Side-chain replacements in a nanobody against a response regulatory domain

The target was a response regulatory domain-containing protein: MSSSIEHKTKRLLVVDDEYFNFEMLKAALASKFDVSYADSGQSCLASAIASPPDIILLDVCMPGLDGYDTCRMLKHTPETKNIPVVMVSGLESPSEKQAGFDAGCNAYVVKPFSVGALLEEINTVF

The starting nanobody, numbered sequentially along its chain, was: EVQLLESGGGEVQPGGSLRLSCAASGFTFPPYFQSWYRQAPGKQREWVSHIYPDGETGYAESVKGRFTISRDNAKNTLYLQMSSLRAEDTAVYYCARLVKIGGTARWVWGQGTLVTVKP

Co-folded model of the target and the binder:
């Protein structure tokens, strides 16, 4: 018997200030991930420190603490610095993408995207 | 219970300086972040600066080179030295801490101190 009986569903945190964006991402991802939600950069930091996810999908354009600064804070915190961050954004210029990588993101996905393209990018950071 | 109290706000002329303080009191845990935020009239609260857990500092682009965050751990106090103040810096300034208590983490906020930069 060579198959593994042990199964561990990876935990994925969606960070987006608009609840409908979370619902759409959850619908796309829930068959493969245990999906949770934070509605701000501040709540992302609190949630990820308390219960570190396996991956974070991080919206860039959020009020207050935006996705770039949220990512920097995650990467400066011992509990969260090694968690892959995939930025999700309508900002598509080379400089806006580079700002994401400069903040420490592991991948950057431009809206709109197919579910398949999103899953492909997520898999690259594991 | 951790409580944060800001002070040092007031009115200042453009180009002037102010130093804000944030005293923490109550039962405390080591903070992950010690931060300043601000909220201008009619706008959402925005991040200004913080001290990372490793002691490095970060600043919003709009304040880089003009504001300096610092702390005195013995006094459990966070500071924001503001210089070259502009009208757009007018806001209520809040200090905040991210702390972990019993397996949860939460932001603790002060009540704010008003900074007014005269036109």
């Amino acid at each position: 018997m060579s198959s593994s009986i042990e199964h561990k569903t990876k935990r994925l945190l969606v960070v987006d200030d608009e609840y409908f964006n979370f619902e759409m991402l959850k619908a796309a991802l829930a068959s493969k991930f245990d999906v949770s939600y934070a509605d701000s950069g501040q709540s992302c930091l609190a949630s990820a420190i308390a219960s570190p996810p396996d991956i974070i999908l991080l919206d860039v354009c959020m009020p207050g603490l935006d996705g770039y600064d949220t990512c920097r804070m995650l990467k400066h915190t011992p509990e969260t610095k090694n968690i892959p961050v995939v930025m999700v954004s309508g900002l598509e210029s080379p400089s806006e993408k580079q700002a994401g990588f400069d903040a420490g993101c592991n991948a950057y996905v431009v809206k709109p995207f197919s579910v398949g393209a999103l899953l492909e990018e997520i898999n690259t950071v594991f | 219970e951790v409580q944060l109290l800001e002070s040092g706000g007031g009115e200042v002329q453009p180009g002037g300086s102010l130093r804000l303080s944030c005293a923490a009191s109550g039962f405390t845990f080591p903070p992950y972040f010690q931060s300043w935020y601000r909220q201008a009239p009619g706008k959402q609260r925005e991040w200004v600066s913080h001290i990372y857990p490793d002691g490095e500092t970060g600043y919003a682009e709009s304040v880089k080179g003009r504001f300096t965050i610092s702390r005195d751990n013995a006094k459990n106090t966070l500071y924001l030295q503001m210089s070259s103040l502009r009208a757009e810096d007018t806001a209520v300034y809040y200090c905040a801490r991210l702390v972990k208590i019993g397996g949860t983490a939460r932001w603790v906020w002060g009540q704010g101190t008003l900074v007014t930069v005269k036109p």

All structures and effects on binding described here are a prediction model's estimates, presumably reasonable but never measured.

The first design put glutamine in place of Leu98 and arginine in place of Trp107, both in the binder's CDR3. The thing to know about this pair is that it greatly weakened the predicted interaction. Leu98 had rested against the target's helical Leu45, Ala46 and Ile49, while Trp107 lay against target Gln42 and hydrogen-bonded to its backbone. The variant could not be placed reliably, perhaps because polar side chains suited that largely nonpolar surface poorly. The starting design remained the incumbent.

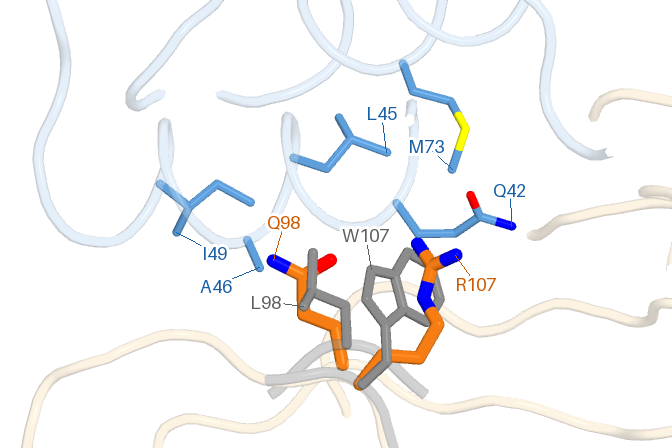
Glutamine in place of Leu98 and arginine in place of Trp107, overlaid on the earlier pose, with old side chains gray, new ones orange and target residues, including Gln42, Leu45 and Ile49, blue. Each close-up shows one of several predicted models, with close polar atoms joined by dashes; a bond that most other predictions lack is treated as absent in the text.

The likely effect of tryptophan in place of Thr104 and threonine in place of Trp107 was that predicted binding became much weaker. Thr104 had only grazed target Ala50, so the loss of Trp107 was the more plausible cause, threonine being probably too short to reach the backbone of target Gln42. No dependable complex emerged to confirm this.

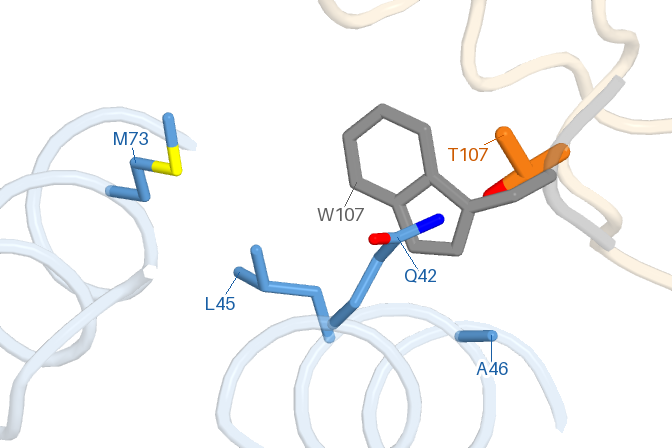
Threonine in place of Trp107, with target Gln42, Leu45, Ala46 and Met73.

When it came to valine in place of Tyr32 in CDR1 and glycine in place of Leu98, predicted binding got far worse. Tyr32 had touched target Ile49, Thr77 and Glu79, hydrogen-bonding to the last. Both replacements removed bulk beside target Ile49, which may have left it uncovered, although the variant's position was too uncertain to tell.

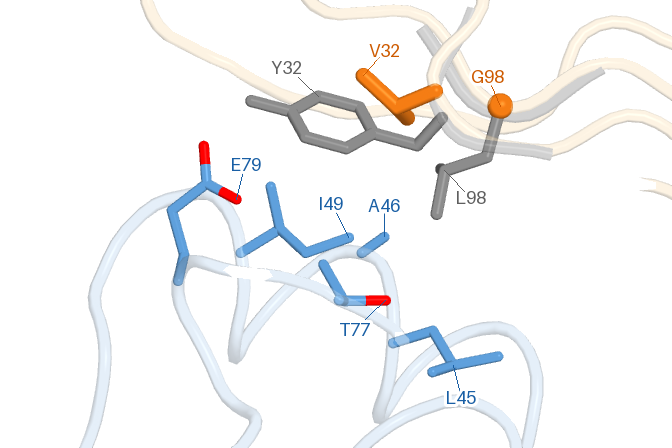
Valine in place of Tyr32 and glycine in place of Leu98, overlaid on the earlier pose, with target Leu45, Ile49 and Glu79.

Introducing proline in place of Tyr32 and valine in place of Ala105 in CDR3 kept the predicted affinity about the same. Proline still touched target Ile49 but gave up Thr77 and Glu79. Valine extended alanine's contact with target Ala46 to Ile49 and Ala50, and binder Glu56 came against target His76. A gain on the helix may have offset a loss on the loop. Neither replacement was carried forward.

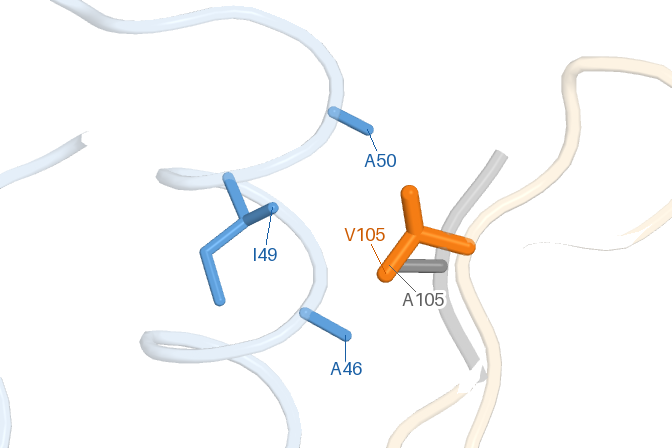
Valine in place of Ala105, with target Ala46, Ile49 and Ala50.

For the design with glutamate in place of Phe33 in CDR1 and leucine in place of Pro53 in CDR2, the modelled interface bound worse. Phe33 had sat against target Leu45 and Met73, which glutamate hardly reached. Leucine lost proline's faint contact with target His76 and Thr77, and binder Tyr32 also parted from Thr77. Trading a ring for a charge beside hydrophobic residues was a plausible cost, though it was not tested alone.

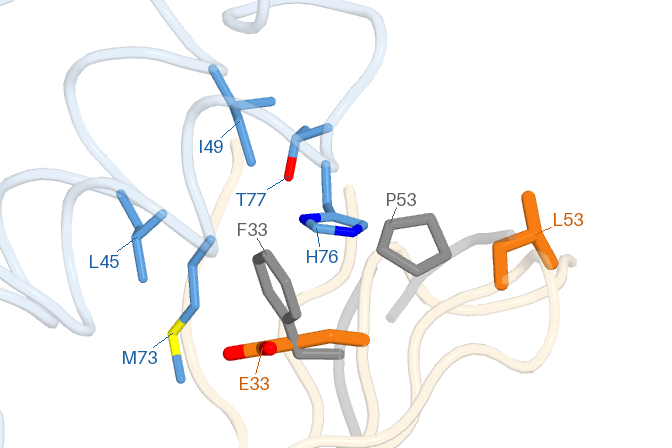
Glutamate in place of Phe33 and leucine in place of Pro53, with target Leu45, Met73, His76 and Thr77.

The thing to know about methionine in place of Lys100 and leucine in place of Ala105, both in CDR3, is that together they weakened the computed interaction. Lysine had brushed target Ile49, whereas methionine made no lasting contact. Leucine reached target Ile49 and Ala50 but left Ala46, and binder Tyr32 again lost target Thr77. Leucine may have been too long to sit snugly against the helix.

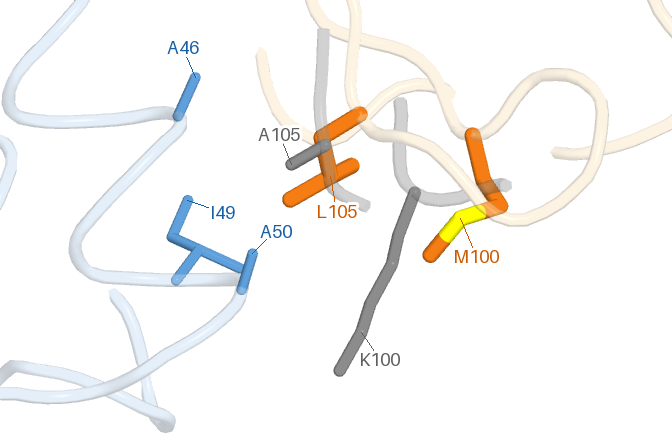
Leucine in place of Ala105 and methionine in place of Lys100, with target Ala46, Ile49 and Ala50.

The likely effect of phenylalanine in place of Tyr52 in CDR2 was that predicted binding became neither stronger nor weaker. Either ring lay against target Met73 and His76, and binder Glu56 gained a hydrogen bond to His76. The tyrosine hydroxyl therefore seemed dispensable, but the incumbent stayed.

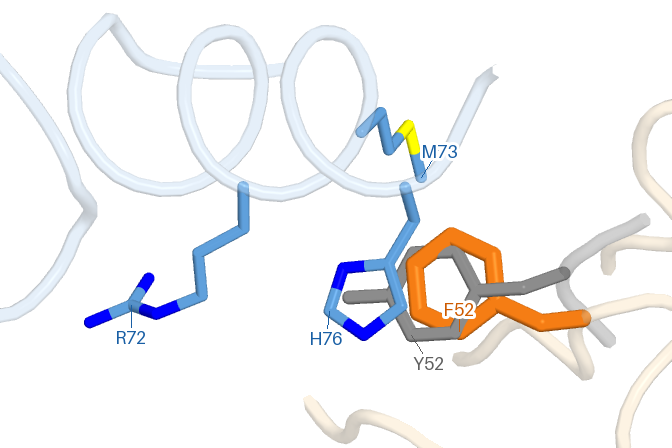
Phenylalanine in place of Tyr52, with target Arg72, Met73 and His76.

When it came to tyrosine in place of Val99 in CDR3, predicted binding got better, and this design became the incumbent. Neither residue made consistent contact with the target, so the contacts did not explain the gain. An influence on the shape of CDR3 was one possibility.

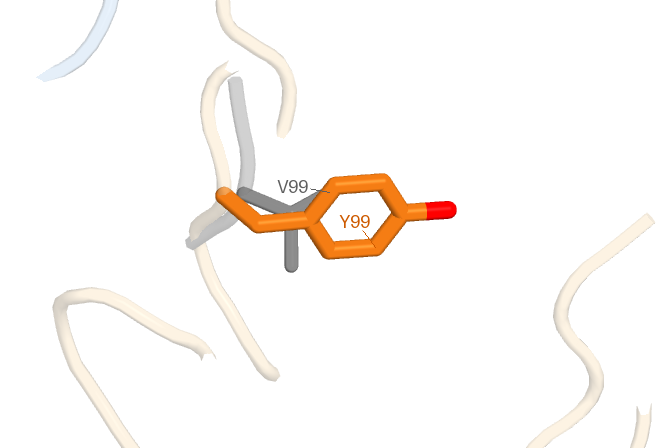
Tyrosine in place of Val99, with no target residue near enough to be drawn.

Introducing aspartate in place of Pro53 and phenylalanine in place of Trp107 sharply lowered the expected affinity, and both were dropped. In the incumbent, Pro53 touched target Thr77, while Trp107 met target Gln42 and Leu45 and kept its backbone hydrogen bond. The variant had no trustworthy placement. Phenylalanine lacks tryptophan's ring NH donor, so aromatic character alone may have been insufficient, though the new charge at position 53 could also have been responsible.

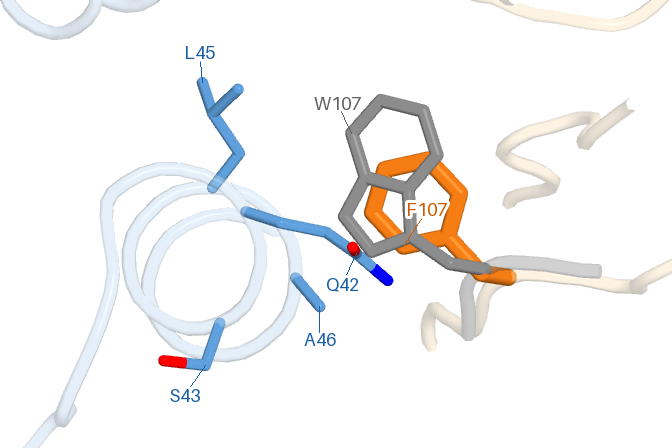
Phenylalanine in place of Trp107, with target Gln42, Ser43, Leu45 and Ala46.

For the design with lysine in place of Tyr32 and histidine in place of Phe33, the modelled interface bound better. Lysine exchanged tyrosine's packing and hydrogen bond for a salt bridge with target Glu79. Histidine kept a ring against target Leu45, left Met73 and hydrogen-bonded to Thr77, apparently suiting the boundary between nonpolar helix and polar loop. The binder's framework Trp47 also gained a backbone-to-backbone hydrogen bond with target Gly64, and binder Pro53 met target Pro78. Both replacements entered the incumbent, their separate contributions unknown.

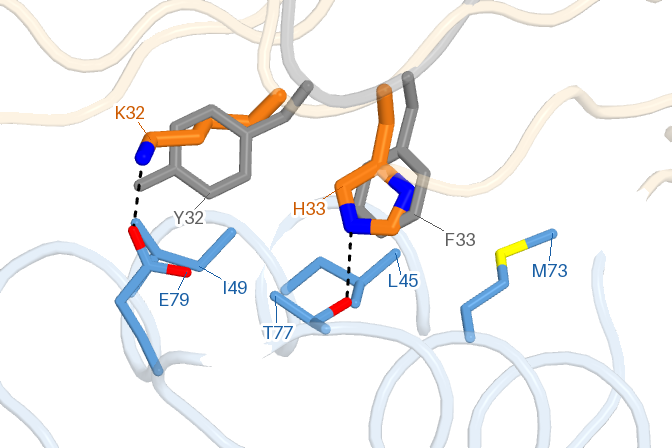
Histidine in place of Phe33 and lysine in place of Tyr32, with target Leu45, Met73, Thr77 and Glu79.

The thing to know about glycine in place of Tyr52 and proline in place of Trp107 is that they severely weakened the predicted interaction. They removed the rings that had covered target Met73 and His76 on one side and Gln42 and Leu45 on the other, and proline could not donate the hydrogen bond to Gln42. No reliable bound arrangement was found, and either loss might have sufficed.

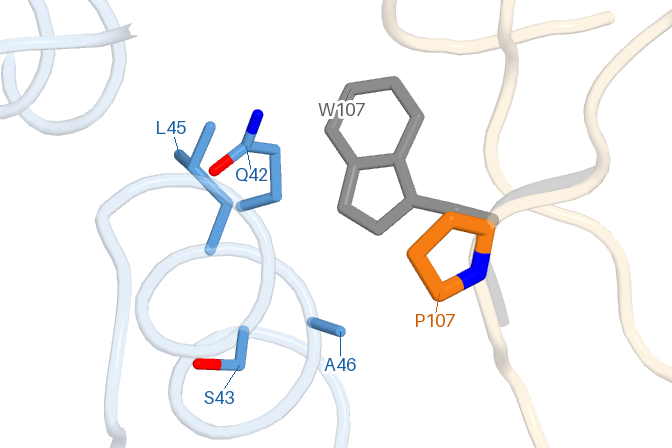
Proline in place of Trp107, overlaid on the earlier pose, with target Gln42, Ser43, Leu45 and Ala46.

The likely effect of leucine in place of Tyr52, made alone, was that modelled binding became much weaker. Leucine kept target His76 but lost Met73. Although binder Lys32 now lay against target Glu79, framework Gln44 parted from target Pro63 and Trp47 lost its bond to target Gly64. Since phenylalanine had been tolerated earlier, position 52 appeared to need a broad aromatic ring, with hydrophobicity alone falling short.

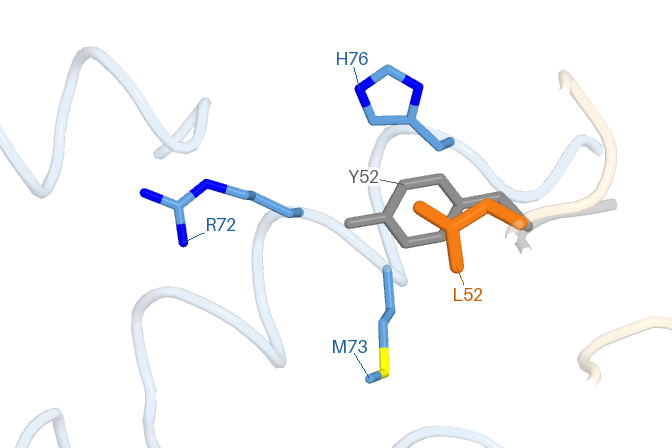
Leucine in place of Tyr52, with target Arg72, Met73 and His76.

When it came to tryptophan in place of His50 in CDR2 and phenylalanine in place of Gly103 in CDR3, computed binding got far worse. Tryptophan added target Leu45 to histidine's contact with Met73, while position 103 still only skimmed target Ala50. However, hydrogen bonds from binder Tyr37, Trp47 and Asp54 to target Gln42, Gly64 and His76, respectively, disappeared. The larger ring at position 50 may have wedged the surfaces apart, though its effect was not isolated.

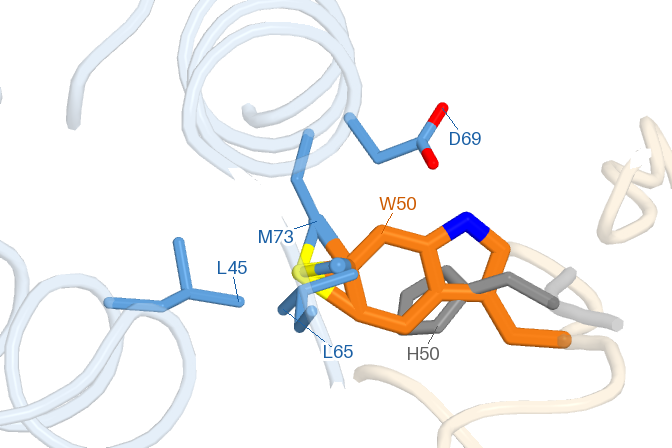
Tryptophan in place of His50, with target Leu45, Leu65, Asp69 and Met73.

Introducing serine in place of Phe29 and phenylalanine in place of His33, both in CDR1, lowered the predicted affinity. The restored phenylalanine regained target Met73 but gave up the hydrogen bond to Thr77. Binder Pro53 also left target Pro78, and binder Lys100 left target Ile49. This was consistent with a preference for His33, but position 29, which held no stable target contact in either form, might have mattered for the loop's fold. The incumbent was unchanged.

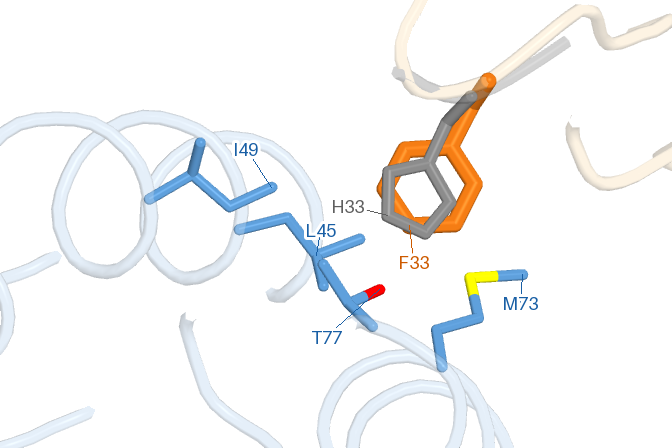
Phenylalanine in place of His33, with target Leu45, Ile49, Met73 and Thr77.

For the design with tyrosine in place of Lys32 and valine in place of Ala105, the modelled interface bound better, making it the incumbent. Tyrosine traded the salt bridge with target Glu79 for a hydrogen bond and recovered contact with Ile49. Valine again spanned target Ala46, Ile49 and Ala50, where alanine had reached only Ala46. Fuller coverage of this nonpolar patch was a plausible explanation, though neither replacement could be credited alone.

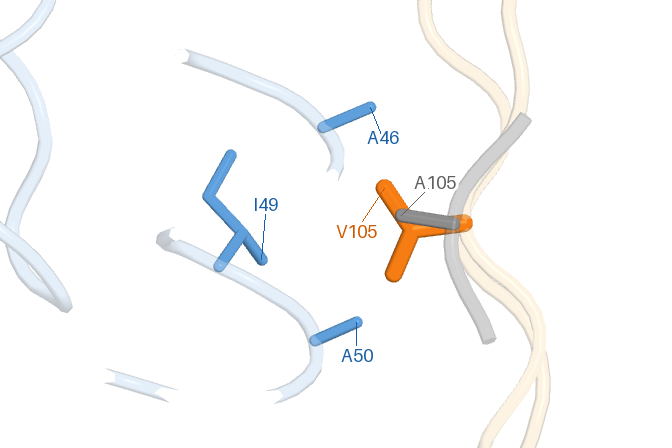
Valine in place of Ala105, with target Ala46, Ile49 and Ala50.

The thing to know about glutamate in place of His50 and leucine in place of Val105 is that they greatly weakened the predicted interaction, and neither was kept. His50 had touched target Met73, and Val105 had covered target Ala46, Ile49 and Ala50. A buried charge beside methionine or crowding at the helix could have been responsible, but there was no credible complex to inspect.

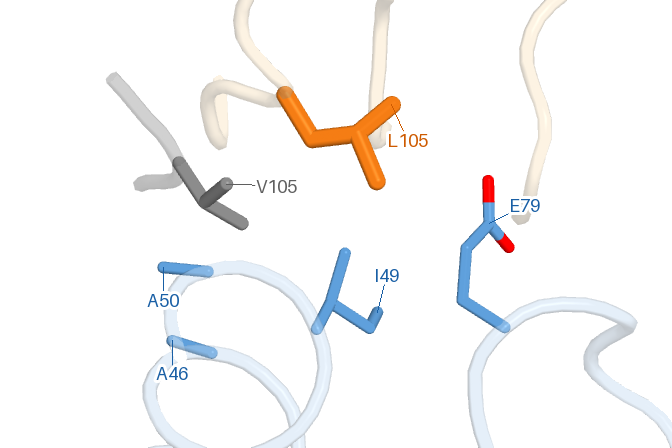
Leucine in place of Val105, with target Ala46, Ile49, Ala50 and Glu79.

The best design overall carried histidine in place of Phe33, tyrosine in place of Val99 and valine in place of Ala105. It had a confidently modelled interface and was predicted to bind far better than the start. Its sequence was: EVQLLESGGGEVQPGGSLRLSCAASGFTFPPYHQSWYRQAPGKQREWVSHIYPDGETGYAESVKGRFTISRDNAKNTLYLQMSSLRAEDTAVYYCARLYKIGGTVRWVWGQGTLVTVKP

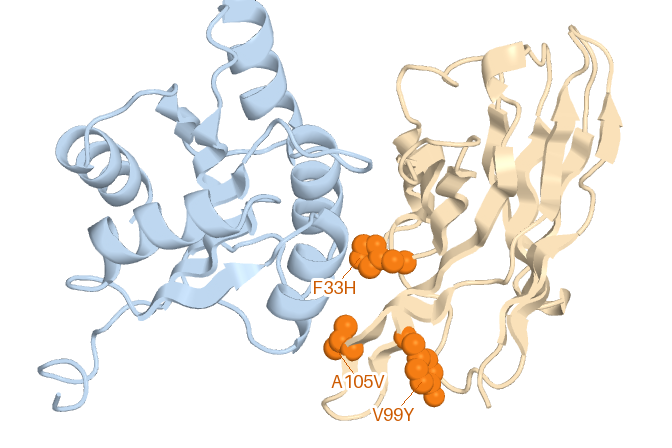
The whole final complex, with the target pale blue, the binder pale orange and side chains that differ from the start as orange spheres.

Taken together, the predictions favored a binder that covered the target's nonpolar helical surface and made hydrogen bonds around its edge. In CDR3 this meant Leu98 against target Leu45, a compact valine at 105 against target Ala46, Ile49 and Ala50, and Trp107 bonded to the backbone of target Gln42. Tyr99 helped without steady contact. In CDR1, the favored pairing was Tyr32 and His33, rings whose polar groups reached target Glu79 and Thr77. In CDR2, it was a modest-sized His50 and an aromatic residue at 52 over target Met73. Framework Tyr37, Gln44 and Trp47, never varied, extended the interface to target Gln42 and the loop from Pro63 to Leu65.

The predictions most directly disfavored leucine at binder position 52. Every design replacing Leu98 or Trp107 also fared far worse, and those with glutamate at 33 or 50, tryptophan at 50 or leucine at 105 all lost ground. These replacements always came in pairs, so the case for avoiding any one of them was less certain.